Side-chain changes in a nanobody designed against DsrE

The target was the sulfur reduction protein DsrE from Pseudomonadota.

Target sequence: MRLCLLINPTDHWQHAVKYAHQLAMATEDKHQLIGVFFYGTAANIITDSQEQSKWQSLAKTPLYICRTMMDDFKLSDESLEQAFTVIGMAPWIGLMEQADRIVEII

Starting nanobody, numbered sequentially along the chain: QVQLQESGGGLVQAGGSLRLSCATSTHTAEVHFMAWFRQAPGKEREFVAVLAHRDIPIDYANSVKNRFTISRDNAKNTVYLQMNSLKPEDTAVYYCAAFVYIEGSNIGPITVNWGQGTQVTVSS

Here is the predicted structure of the unmutated complex.
Amino acid sequence: MRLCLLINPTDHWQHAVKYAHQLAMATEDKHQLIGVFFYGTAANIITDSQEQSKWQSLAKTPLYICRTMMDDFKLSDESLEQAFTVIGMAPWIGLMEQADRIVEII
Amino acid sequence: QVQLQESGGGLVQAGGSLRLSCATSTHTAEVHFMAWFRQAPGKEREFVAVLAHRDIPIDYANSVKNRFTISRDNAKNTVYLQMNSLKPEDTAVYYCAAFVYIEGSNIGPITVNWGQGTQVTVSS
Repeated sequence: MRLCLLINPTDHWQHAVKYAHQLAMATEDKHQLIGVFFYGTAANIITDSQEQSKWQSLAKTPLYICRTMMDDFKLSDESLEQAFTVIGMAPWIGLMEQADRIVEII
Repeated sequence: QVQLQESGGGLVQAGGSLRLSCATSTHTAEVHFMAWFRQAPGKEREFVAVLAHRDIPIDYANSVKNRFTISRDNAKNTVYLQMNSLKPEDTAVYYCAAFVYIEGSNIGPITVNWGQGTQVTVSS
């Protein structure tokens, strides 16, 4: 089953991102995670090297940070770990269209 | 659950313009992403444009940038695709899609709802 995770926090972005990481670790061997998208305020993971390091353990899972949120929040990718890729909405919407299931973490 | 109805397709000469409409059965402000996809004969369906809730950006496929504009009218629960400078390669069935979050605690599914499509044919 091809699964997409959309992280779109409504409150504290760290809570949503930490919960999503636990879910991704629990599902990585059971399902094909075709992408995890750090959307909305979750894009702030770009500023948190400790949280980024936790996500690097998901070696086979594509990790995407929303370019538009990065630009809107004036975030720099200078400290971004190589496990993460900055992408726009176009490729992400394409991935969601291809997925068997799409799960949002808020 | 969300019903979508496209309109505005038709036959147009290259260089011409068309405006597609997508009427929704729910408020467009309550839909996470409204997108247009298209499918030409013998090809896979491809992304065209996305517009979403006001905190979410607009984006386009590279092949349509600067020619197509996605917009919405929340009062009419309608999303539009303005297509200018049309080319024969834009010939396709155009589909409207709504990506809707179904509430859970901190986690819930997103469902994709599709319209029936509207044919756009661009003659050379």

All structures and binding outcomes here were computed, and none was checked by experiment.

Step 1. The change P57H replaced a CDR2 proline that lay against target residues Y39, T68, M69 and M89. The P57H variant was predicted to bind better and became the working design. H57 stayed against T68, M69 and M89 and formed hydrogen bonds to Y39 and D72. The likely benefit was that histidine could cover the same surface while satisfying polar groups, which a proline side chain cannot do.

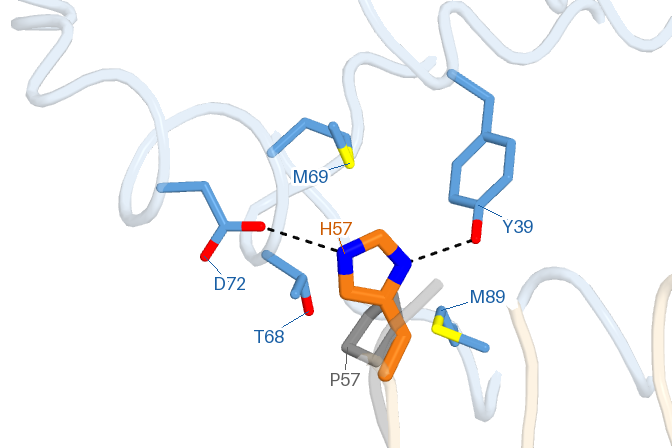
P57H beside target Y39, T68, M69, D72 and M89, with the old side chain gray, the new one orange and the target's residues blue. The close-ups each come from a single predicted structure, whose polar contacts are dashed; some don't hold up in repeat predictions, and the text doesn't count them.

Step 2. I110L altered a CDR3 isoleucine that rested on target I102 and E104 and made a backbone hydrogen bond with I102. Calculations indicated that I110L strongly disfavored complex formation. L110 kept those contacts, but its neighbors rearranged. Binder N106 lost its backbone bond to target I106, binder Y101 left I106 and hydrogen-bonded to E104, and binder I107 traded target Y19 for I106. Isoleucine's β-branch, which favors an extended backbone, may have helped align the loop with the target's strand.

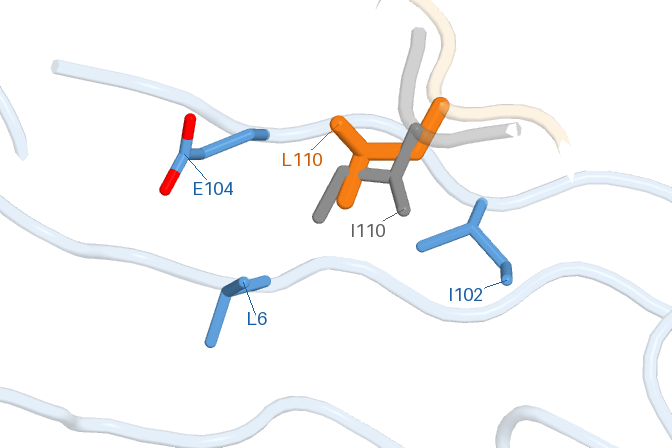
I110L with target L6, I102 and E104.

Step 3. F33V shrank a CDR1 phenylalanine that touched target L6, Y39, I93 and M96. The predicted result was a large loss of binding. V33 reached only I93, and the nanobody shifted. Binder F99 and Y101 found new contacts, but the hydrogen bonds from binder H32 to target E104 and from binder H57 to target D72 disappeared. Valine was probably too small to fill this hydrophobic site and anchor the pose.

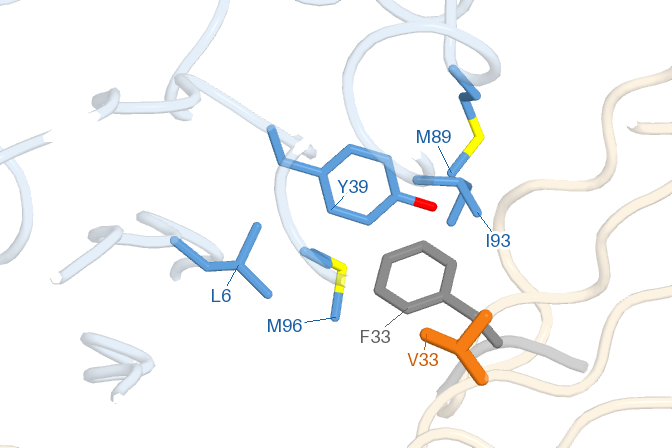
F33V with target L6, Y39, M89, I93 and M96.

Step 4. H57F exchanged the CDR2 histidine, which hydrogen-bonded to target Y39 and D72 and lay against T68, M69 and M89. With H57F in place, modelled binding was far worse than for the working design. No reliable pose emerged, so there were no contacts to interpret. Phenylalanine lacks histidine's hydrogen-bonding nitrogens, and since the smaller nonpolar proline had been tolerated, extra bulk beside the charged D72 may also have mattered.

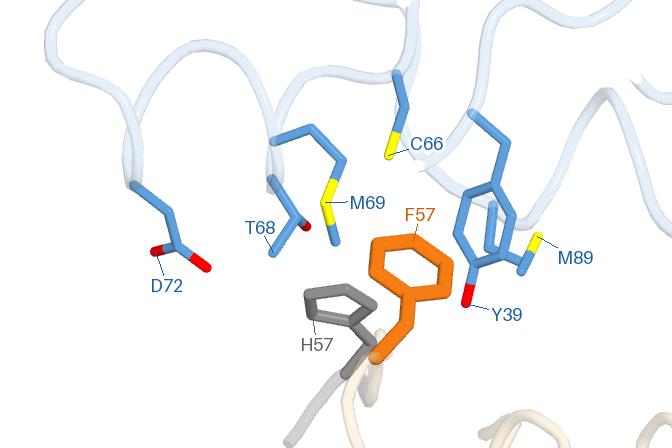
H57F with target Y39, C66, T68, M69, D72 and M89.

Step 5. A52I enlarged a CDR2 alanine that only grazed target Y39 and M89. Carrying A52I, the binder was predicted to be severely impaired. It could not be placed on the target with any certainty. A plausible explanation was crowding: a lightly touching methyl group does not necessarily have room around it for a branched side chain.

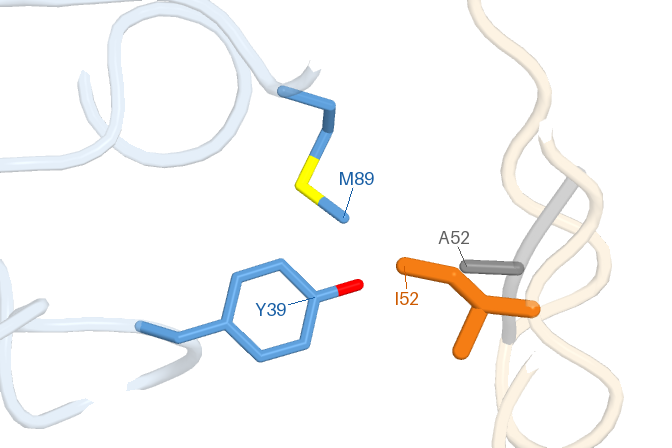
A52I with target Y39 and M89.

Step 6. I107K put lysine in place of a CDR3 isoleucine nestled against target Y19, V103 and I105. The variant was predicted to bind much worse. K107 left that patch and merely brushed target I106. Binder N106 lost its backbone bond to I106, while binder Y101 came off I106 and hydrogen-bonded to E104. A charged side chain probably suited the nonpolar patch poorly, loosening the surrounding loop.

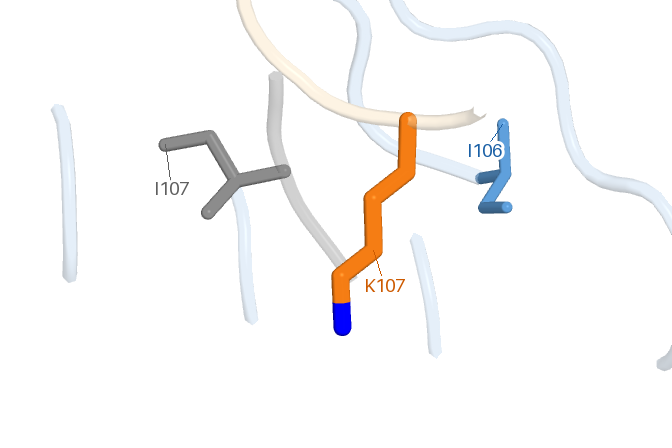
I107K with target I106, the old binder superimposed on the new pose.

Step 7. I107N replaced the same isoleucine, with its contacts to target Y19, V103 and I105, by asparagine. Calculations indicated that I107N also strongly disfavored the complex. N107 made only a glancing contact with target I106, and binder Y101 and N106 again lost their hold on that residue. Because a neutral amide fared like lysine, the likely common cause was the loss of a hydrophobic anchor rather than charge alone.

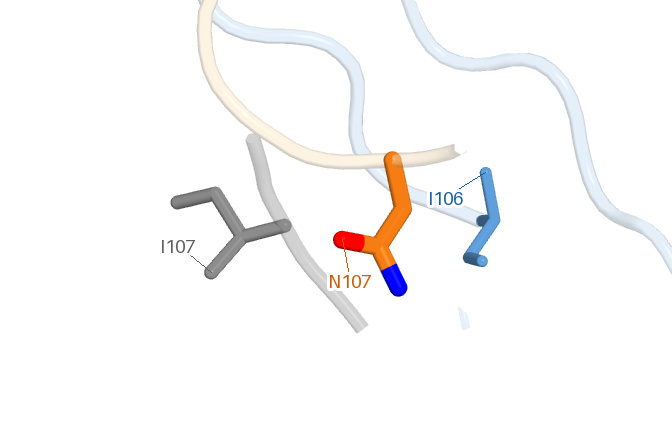
I107N with target I106, the old binder superimposed on the new pose.

Step 8. G104D added an acidic side chain to a CDR3 glycine that scarcely reached target I106. Predicted binding was essentially unchanged, and the working design kept glycine. D104 formed no lasting contact with the target, which suggested that this position was exposed to solvent and contributed little.

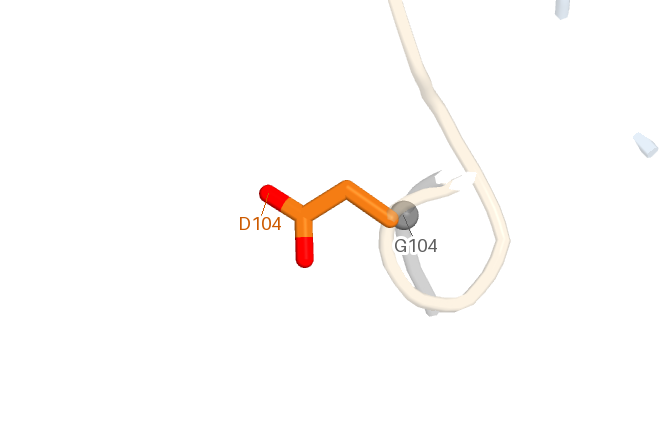
G104D, with no target residue near enough to be drawn.

Step 9. V50W introduced tryptophan at a CDR2 valine that sat against target M89 and I93. With V50W in place, the target was expected to be engaged far less well. The calculation gave no dependable pose. Although the site was hydrophobic, the indole ring was probably too large for a space that valine already filled.

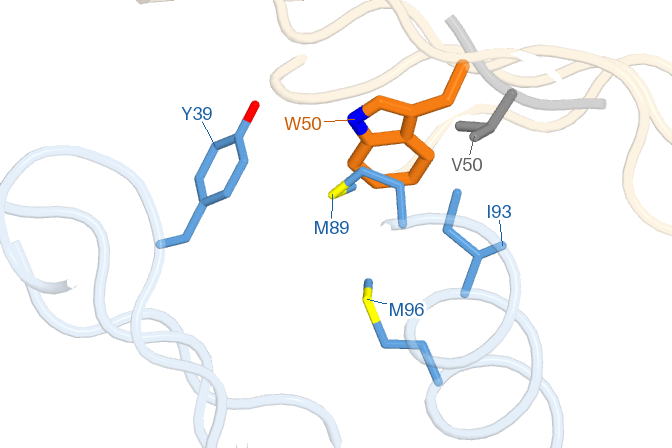
V50W with target Y39, M89, I93 and M96.

Step 10. Y101R changed a CDR3 tyrosine that leaned on target E104 and I106. Carrying Y101R, the binder showed improved predicted binding, and P57H/Y101R became the working design. The new arginine lay along E104 and formed a salt bridge with it. That charge pairing apparently outweighed the loss of its contact with I106 and of binder I107's contact with target V103.

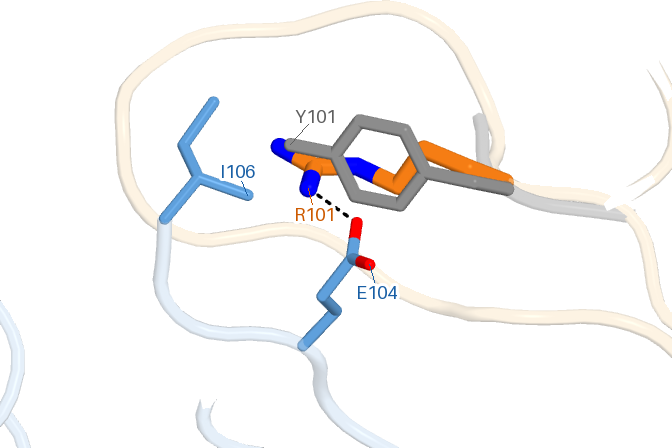
Y101R with target E104 and I106.

Step 11. D59P replaced a CDR2 aspartate that lay against target M89 and A90 and hydrogen-bonded to their backbone. The variant was predicted to bind worse and was dropped. P59 touched only M89. Binder R54 gained contacts with target N8 and Y39, but binder V50 and H57 drew away from M89, and H57 also left M69. Aspartate probably capped the free backbone NH groups at the start of the target helix, a role that proline's side chain could not fill.

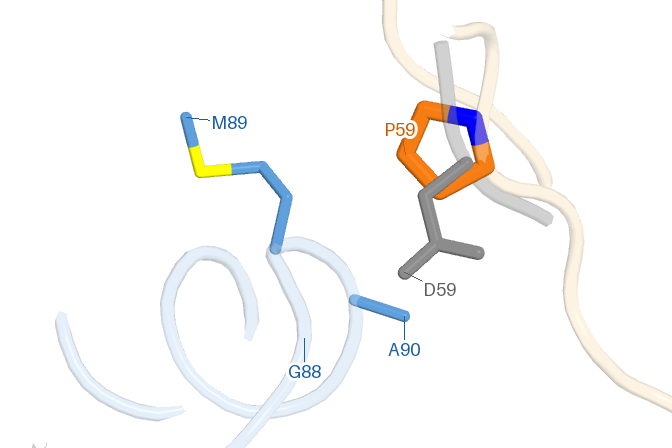
D59P with target G88, M89 and A90.

Step 12. P109E altered a CDR3 proline in faint contact with target I102 and V103. Calculations indicated that P109E was roughly neutral, so it was not kept. E109 formed a salt bridge with the target's R101, and the binder's own R101 gained contact with target I106. The new ion pair may have been too exposed to water to add much, or its benefit may have been offset by losing proline's rigidity.

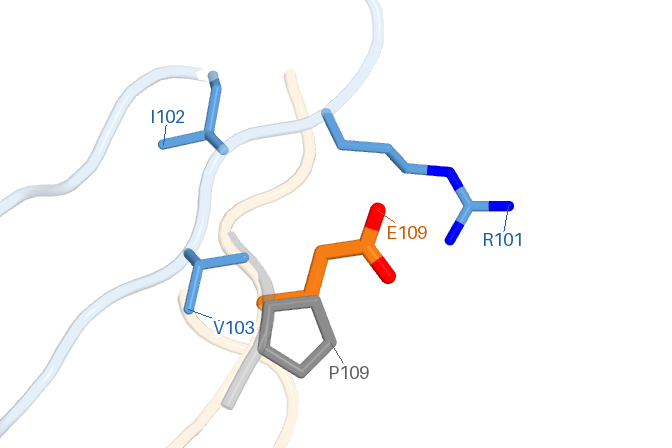
P109E with target R101, I102 and V103.

Step 13. I107V trimmed the CDR3 isoleucine, which by now rested mainly on target I105. The prediction was no appreciable change in binding, and isoleucine stayed. V107 touched target Y19 instead. Set beside the lysine and asparagine results, this suggested that the position needed hydrophobic character but allowed some latitude in size.

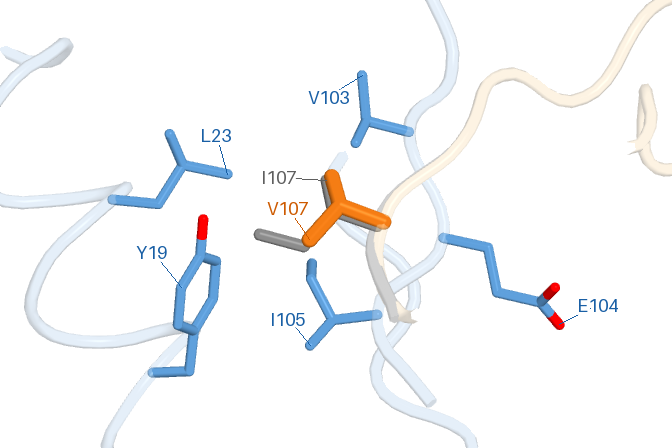
I107V with target Y19, L23, V103, E104 and I105.

Step 14. S105G removed the side chain of a CDR3 serine that just skimmed target I106. With S105G in place, modelled binding about matched the working design, which retained serine. G105 made the same marginal contact, so the hydroxyl group appeared to offer the interface little.

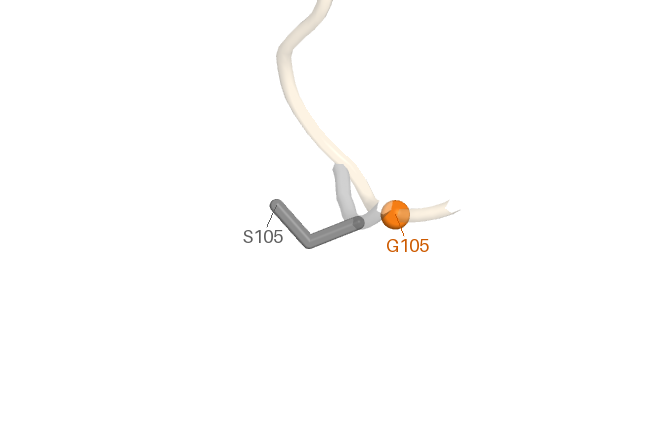
S105G, with no target residue near enough to be drawn.

Step 15. N106H exchanged a CDR3 asparagine whose backbone hydrogen-bonded to that of target I106. Carrying N106H, the binder was about unchanged in predicted binding, and the change was set aside. H106 preserved the bond, presumably because it did not involve the side chain.

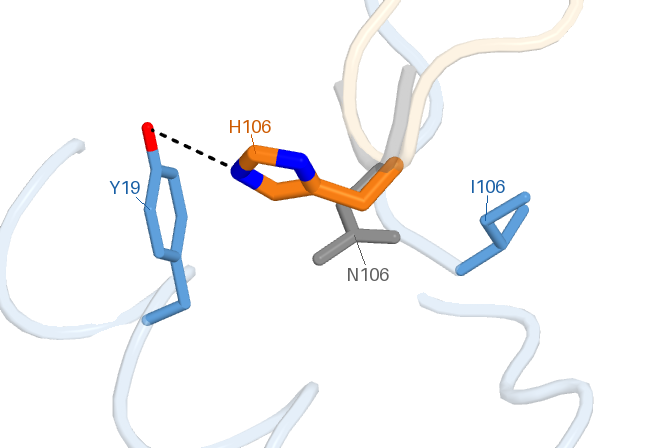
N106H with target Y19 and I106.

Step 16. N106D placed a negative charge at that same asparagine, paired through its backbone with target I106. The variant was predicted to bind about equally well and was not adopted. D106 also kept the bond. Amide, imidazole and carboxylate thus behaved alike, consistent with a position that worked through its main chain.

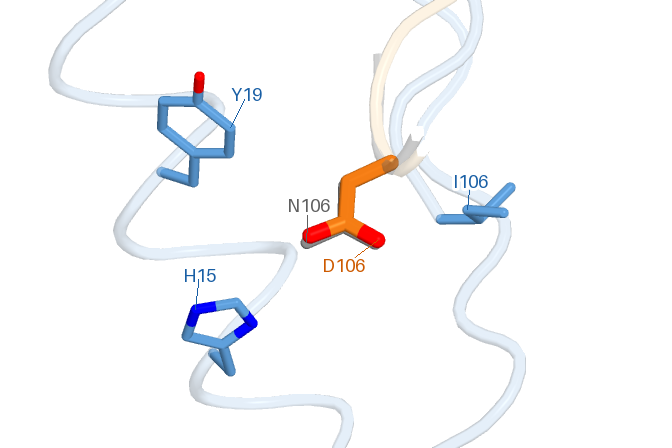
N106D with target H15, Y19 and I106.

The best design overall was P57H/Y101R, predicted to bind far better than the starting nanobody. Its interface was modelled with confidence, and H57 retained its hydrogen bond to target D72, though not the one to Y39.

Final sequence: QVQLQESGGGLVQAGGSLRLSCATSTHTAEVHFMAWFRQAPGKEREFVAVLAHRDIHIDYANSVKNRFTISRDNAKNTVYLQMNSLKPEDTAVYYCAAFVRIEGSNIGPITVNWGQGTQVTVSS

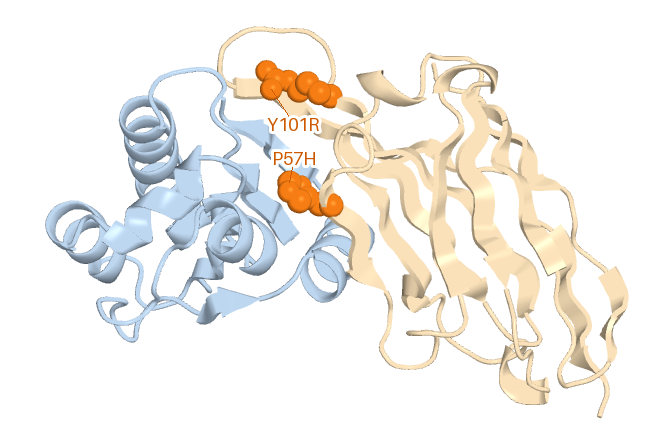
The final complex, with the target pale blue, the binder pale orange and the side chains changed by P57H/Y101R as orange spheres.

For this target, the predictions favored a closely fitted hydrophobic center around its M89, I93 and M96. On the binder, that meant a large aromatic residue at 33 and compact ones at 50 and 52. Binder F37, F47 and F99 also covered this surface, and binder R45 and W114 met target E97, although none of these was varied. Around the center, the calculations favored matched polar partners: histidine at 57 for target D72, aspartate at 59 for the backbone of target M89 and A90, and arginine at 101 for target E104.

The predictions also favored keeping CDR3 paired with the target's C-terminal strand through the backbone of binder residues 106, 108 and 110, with isoleucine at 110 and isoleucine or valine at 107. Binder positions 104, 105, 106 and 109 tolerated the changes tried without gaining from them. The changes to avoid, by these calculations, were shrinking F33, adding bulk at 50 or 52, putting phenylalanine at 57 or proline at 59, making 107 polar, and treating leucine as interchangeable with I110.